Student: The target is a lipoprotein with a Yx(FWY)xxD motif, from Lentzea.

Target sequence: MSKGHVVALALLLLTGACSAGGDSQSPESASEQASETPVGPTVGPTSSRVLPGDITTLQVVQGASIGDLVADREAYTLYRYEKDATSPPRSSCNDPECTLVWPPLLAPVGQFDLKGVDKALVGTMKRDDGTTQVTLAGRPLYRYVDDEQAGDAKGNGLDGQWFAVAPSGEKARG

Starting minibinder: GMTPEEFEREILRQFEDIVRRASPDNMPSILYEFEELNMIALAHGVHQTKGYKKLIRELFRVYQRYLEKKRRQ

Folding the sequences together gives this model.
């Protein structure tokens, strides 16, 4: 049941033995090294500055018959879930079956690039797993996994609970 | 020394491995692996990449077959 934790990261940690190579071949080449700083952490980027993938984009796109929509950086439609709480914002989509189908839109460092979306409406909330999810008008935002290209809004109205969002945060027409 | 780009590629490679092994018969175990790796991917913004979106959609199709198999039981 719970042993499927692949621990793929542990494999990276164990590779320390592989990098040693066994013999002393690497030390001889280090004649004048700038202090080589062996990178201790085997996970995570080593950069200290905000990376492009760390910035979360919200933009307004035209959704044809359902009006203007809020979308992510690549113009994929974003959705709200009617079972989420709003005061305070709280996600009800937390198990892996839900997050596989409706990936939350996250703000890893809480920084945004907003195009056509009023910044006063944009916020964040902590998910149960400690990650930070974007909210619009107090409602957590998600993608829909089966939208295959920008402009798709296949999640709109699904189960009577999932809706694309207008720039105001209200449900898009549907 | 892993750069952000090398890290992203490694995370995507691990998702590829999960997707390759996924079948309707092992989906509960696969979802557990997905959840653990996905927390890391989300924390580092990998979820916004085209590669991630494609791989997760492939996993979703296997998940749909798993649900169909469960309904027949």

Tutor: All structures and effects on binding here are computed predictions, not laboratory measurements.

Student: What happens when the binder takes Y to L at position 32 and F to L at position 34?

Tutor: The variant is inferior by the score to the starting design, our template. Both positions lie in binder helix 2, where Y32 grazes target K3 and F34 rests against target L100. Leucine may cover L100 less well than the ring does, but the variant has no reliable placement on the target, and either mutation could be responsible.

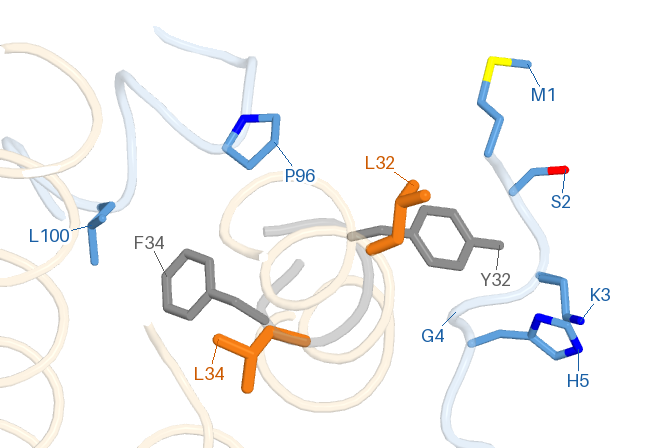
Y to L at position 32 and F to L at position 34, overlaid on the template's pose near target K3 and L100, with old side chains gray, new ones orange and target residues blue. Throughout, dashed lines are the polar contacts of just the one model drawn; the text follows the consensus of the predictions, so the two can differ.

Student: And M to D at position 2 with R to K at position 61?

Tutor: That is also inferior. In the template, M2 sits in a loop skimming target G44, P45 and T46, while R61 in helix 3 forms a salt bridge with target E148. Lysine keeps the charge, but the variant's pose is too uncertain to say whether the bridge survives.

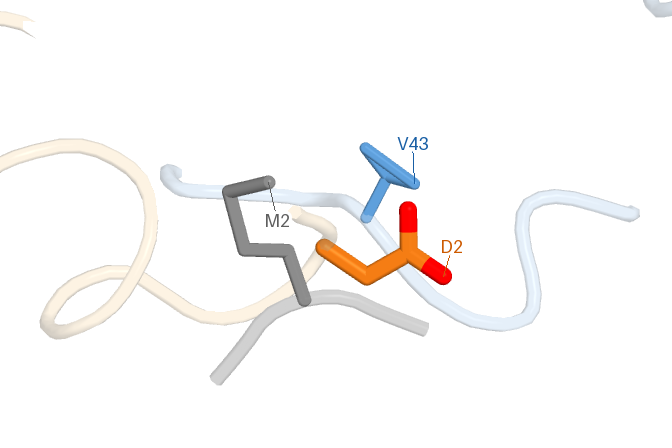
M to D at position 2, with target V43.

Student: What about I to E at position 40 and F to R at position 60?

Tutor: By the score it is far inferior. Binder I40 in helix 2 has no consistent partner, whereas F60 in helix 3 lies against target V101, V145 and D146. No dependable pose emerges. Putting a charge between two valines is plausibly costly, though the glutamate may contribute.

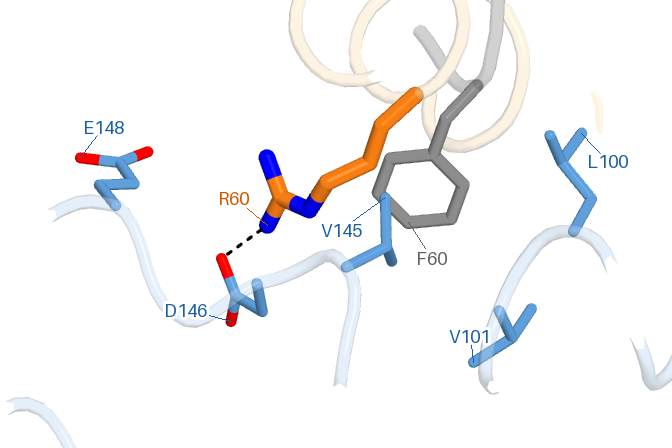
F to R at position 60, with target V101, V145 and D146.

Student: How does F to W at position 60 do alone?

Tutor: It is inferior to the template. Tryptophan is still aromatic, but the binder can no longer be placed with confidence. I infer that the site formed by target V101, V145 and D146 suits the smaller phenyl ring.

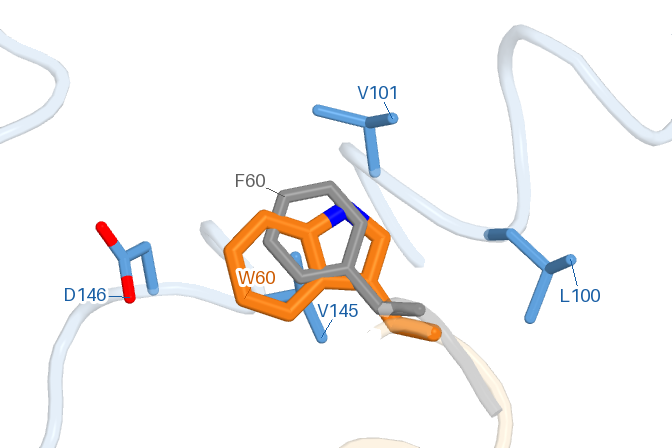
F to W at position 60, with target L100, V101, V145 and D146.

Student: Suppose we take M to R at position 2 and Y to E at position 32.

Tutor: The score is essentially unchanged. Both positions give up their faint contacts, and the binder shifts, separating its P4 from target P45 and L51, and its F7 from target V43. Those helix 1 contacts seem dispensable. The template stays.

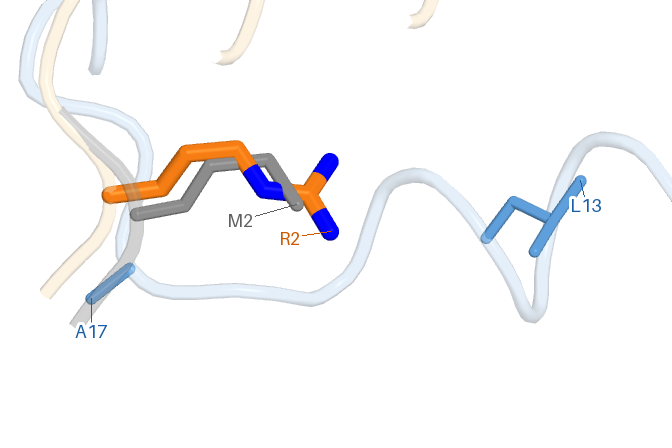
M to R at position 2, with target L13 and A17.

Student: What does R to H at position 61 do?

Tutor: It comes out level with the template and is not kept. The salt bridge to target E148 gives way to a light touch on target D146 as the pose shifts, so that bridge appears nonessential in this design.

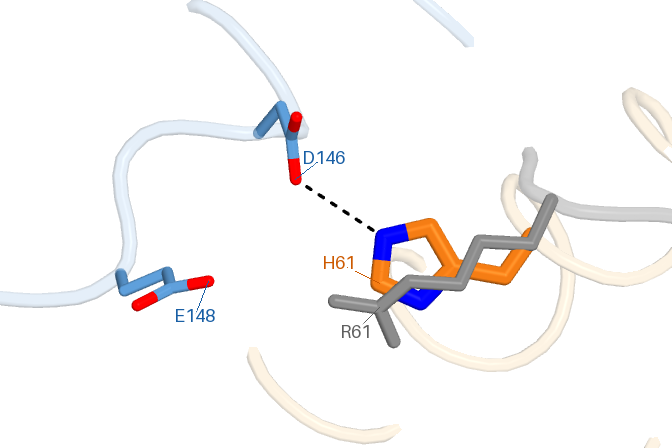
R to H at position 61, with target D146 and E148.

Student: And Y to H at position 32 with Y to N at position 63?

Tutor: This pair is inferior by the score. Binder Y63 in helix 3 leans on target E97 and L100, and small, polar asparagine would offer them less surface. That remains an inference, since the new pose is unresolved and position 32 changes too.

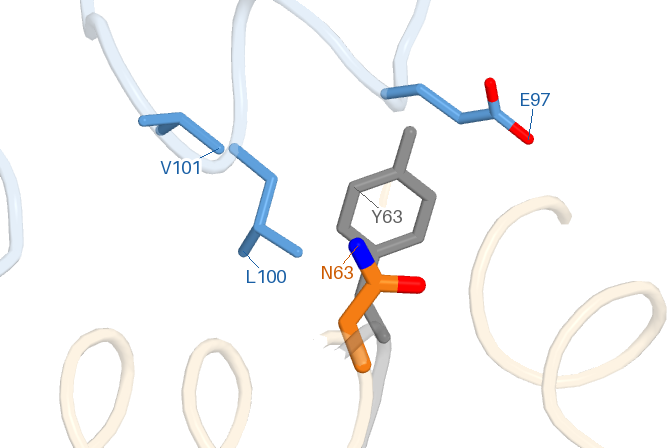
Y to N at position 63, with target E97, L100 and V101.

Student: What about E to P at position 10?

Tutor: It roughly ties, so the template stands. Binder E10 brushes target L12, while proline finds no lasting partner. Proline can disturb a helix, and here the pose shifts and binder P4 and F7 lose contacts with target P45, L51 and V43, again at no evident cost.

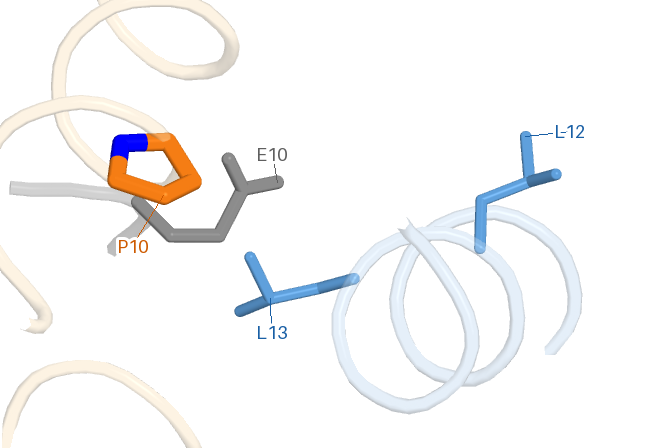
E to P at position 10, with target L12 and L13.

Student: How about Y to R at position 32 and I to S at position 56?

Tutor: The variant is far superior by the score and becomes the template. Binder R32 loses the tyrosine's faint contact with target K3. In helix 3, I56 presses against target V145, whereas serine only skims V145 and L100. The binder shifts so that its L42 gains target P104, while its P4 leaves target L51, its F7 leaves target V43, and its Q48 loses a hydrogen bond to the backbone of target G53. A smaller residue at 56 may let the helices settle differently, but the contacts don't readily explain so large a gain, and neither mutation is isolated.

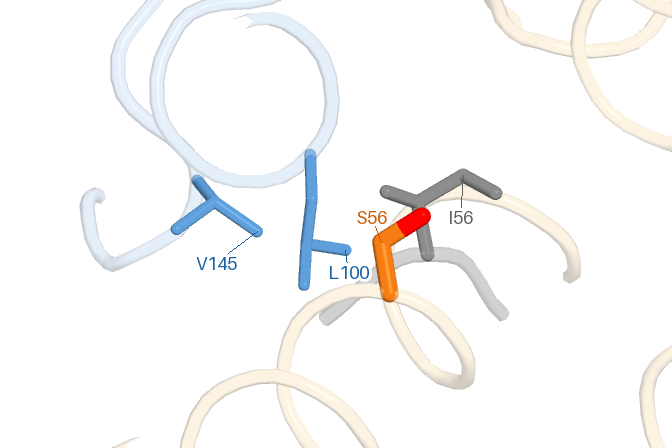
I to S at position 56, with target L100 and V145.

Student: On that template, what do Q to R at position 14 and H to Y at position 47 give?

Tutor: A comparable score, and neither is carried forward. In helix 1, arginine loses the contact that Q14 makes with target V6. In the binder's loop, Y47 keeps histidine's contact with target L106 and adds a hydrogen bond to its backbone, in a shifted pose. Gain and loss may cancel, or both may matter little.

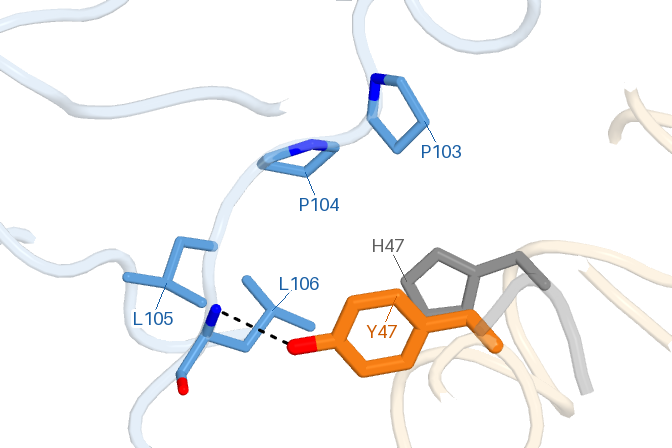
H to Y at position 47, with target P103, P104, L105 and L106.

Student: And I to F at position 40 with R to L at position 57?

Tutor: The score rates that inferior. Binder I40 just reaches target V7, while phenylalanine sits against V7 and A10. In helix 3, L57 meets the same target residues as R57: V145, D146 and E148. Contacts alone don't account for the drop, though losing a positive charge beside two acids could.

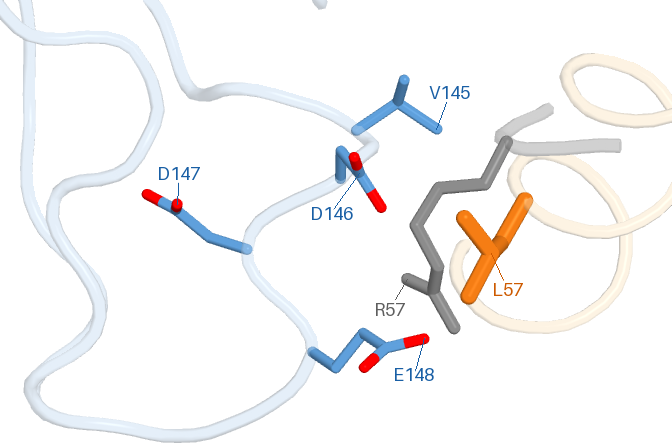
R to L at position 57, with target V145, D146, D147 and E148.

Student: What about K to V at position 53 and R to Y at position 57?

Tutor: That variant is far inferior. Valine removes the like-charge encounter between binder K53 and target R143, leaving a slight touch. Binder Y57 keeps target D146 and E148, even hydrogen bonding to E148, but loses V145. The pose shifts, and binder R61 loses its salt bridge to E148. Perhaps helix 3 cannot spare two positive charges against this largely acidic surface.

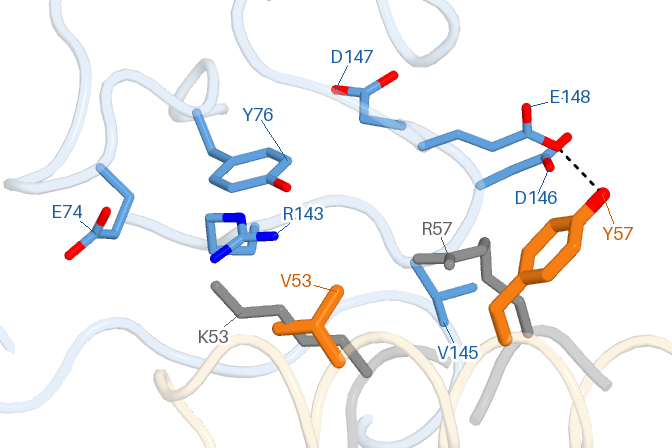
R to Y at position 57 and K to V at position 53, with target E74, R143, V145, D146 and E148.

Student: And Q to V at position 48 with R to N at position 57?

Tutor: It too is far inferior by the score. In the template, loop residue Q48 grazes target L105 and R143, and R57 lies along target V145, D146 and E148. The variant has no trustworthy pose. Asparagine lacks arginine's reach and charge, which fits the other replacements at 57, though each comes with a second mutation.

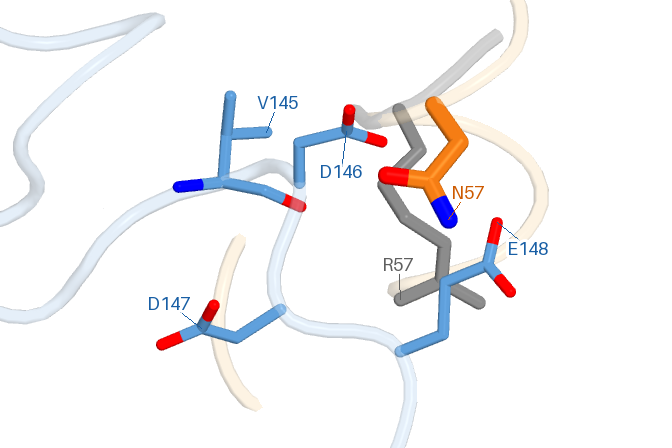
R to N at position 57, overlaid on the template's pose near target V145, D146 and E148.

Student: How do F to W at position 7 and F to I at position 60 fare?

Tutor: They leave the design far inferior. Neither ring at binder position 7 holds a stable contact. The binder adopts a different pose, with its I60 against target E97 and L100 instead of V101, V145 and D146. This suggests that the phenyl ring helps set the binder's orientation.

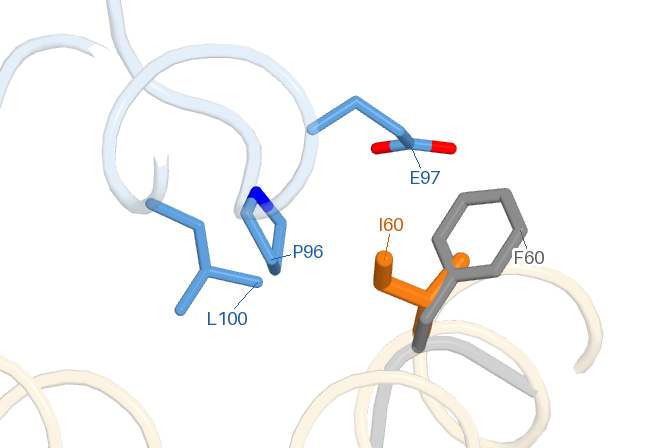
F to I at position 60, with the old binder overlaid on the new pose near target P96, E97 and L100.

Student: What about E to Y at both positions 35 and 36?

Tutor: By the score, the result is far inferior. In helix 2, Y35 keeps the glutamate's contact with target P96, adds T99 and hydrogen bonds to D129. Binder Y36 loses the contact of E36 with target V7, and a shift brings binder Q48 against target E74. The added contacts don't explain the decline; the shift or the lost charges might.

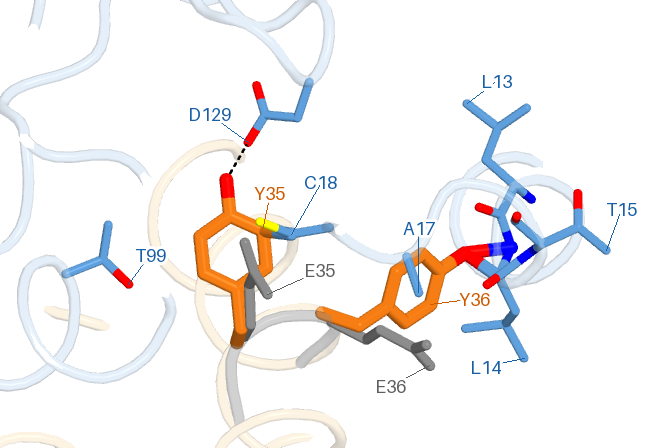
E to Y at positions 35 and 36, with the old binder overlaid on the new pose near target L14, T99 and D129.

Student: And F to I at position 7 with Q to E at position 48?

Tutor: This variant is superior by the score, and both mutations join the template. Binder position 7 still has no regular partner. Binder E48 trades light contacts with target L105 and R143 for a place near target D72, a like charge, and the shifted binder's L42 loses target P104. None of that explains the gain. Attraction to target R143 is possible, but so is a contribution from position 7.

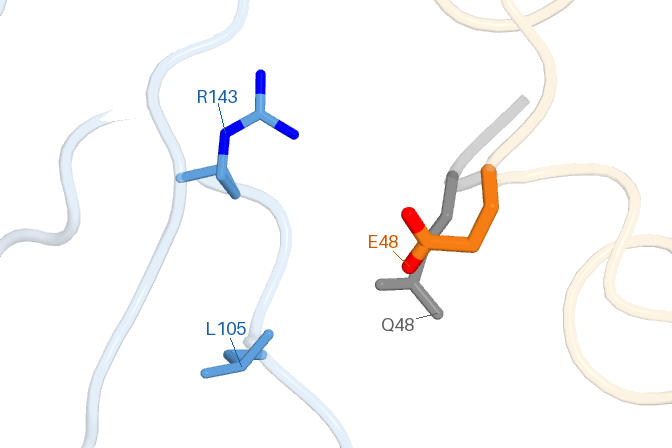
Q to E at position 48, with target L105 and R143.

Student: What happens with F to L at position 60 and Y to S at position 63?

Tutor: That is far inferior to the new template. Binder F60 contacts target V101, V145 and D146, and binder Y63 contacts target E97 and V101. Without the two rings, no convincing pose is predicted, probably because smaller side chains cannot cover the patch around V101.

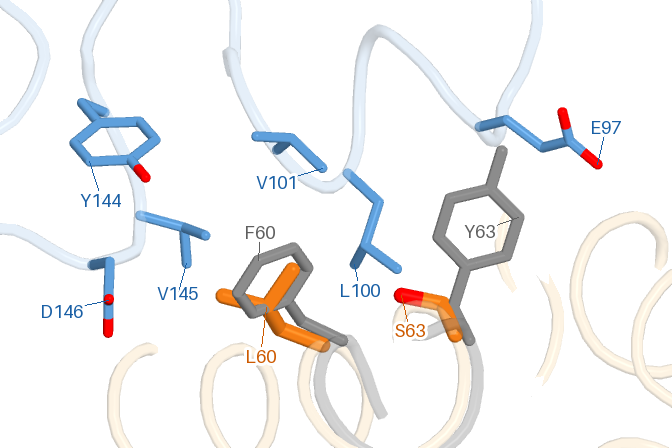
F to L at position 60 and Y to S at position 63, with target E97, V101, V145 and D146.

Student: And L to I at position 42?

Tutor: It is superior by the score and is kept. In helix 2, both leucine and isoleucine rest against target L106. Isoleucine branches closer to the backbone and may fit that hydrophobic neighbour more snugly, although the partner is unchanged.

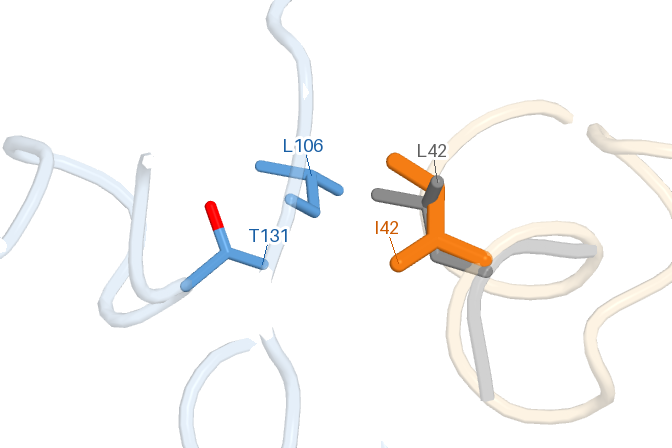
L to I at position 42, with target L106 and T131.

Student: Which design is best overall?

Tutor: The current template, which is far superior to the start by the score and has a confidently predicted interface. It carries F to I at position 7, Y to R at position 32, L to I at position 42, Q to E at position 48 and I to S at position 56.

Final sequence: GMTPEEIEREILRQFEDIVRRASPDNMPSILREFEELNMIAIAHGVHETKGYKKLSRELFRVYQRYLEKKRRQ

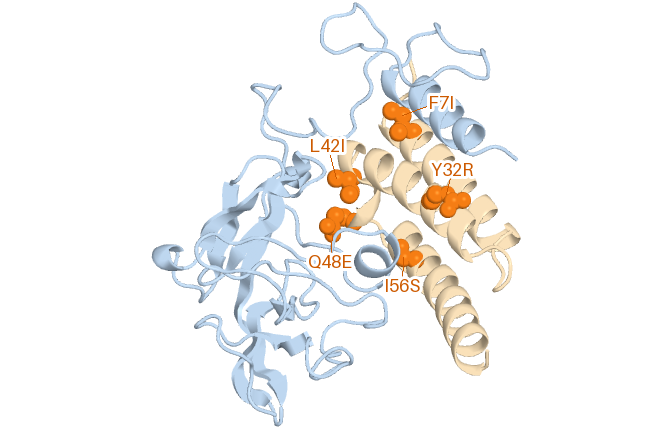
The whole final complex, with the target pale blue, the binder pale orange and side chains that differ from the start as orange spheres.

Student: So what does this target want from a binder?

Tutor: The predictions favor an aromatic anchor on helix 3: F60 against target V101, V145 and D146, and Y63 against target E97 and V101. Around it, hydrophobic binder residues F34 and L59 cover target L100, binder L31 and E35 meet target P96, and isoleucine is preferred to leucine at 42, beside target L106.

They also favor positive side chains facing the target's acids. Binder R57 lies along target V145, D146 and E148, binder K53 forms a salt bridge with target E74, and the more replaceable R61 bridges to target D146 and E148. In the final model, binder E48 also pairs with target R143. A small serine at 56 is favored together with arginine at 32, though their shares are unknown.

The predictions argue most clearly against replacing F60. Paired mutations also caution against shrinking Y63, removing the charge at 57, or putting tyrosines at 35 and 36. The start of helix 1 appears tolerant, and an extra contact or hydrogen bond is not enough by itself to improve predicted binding.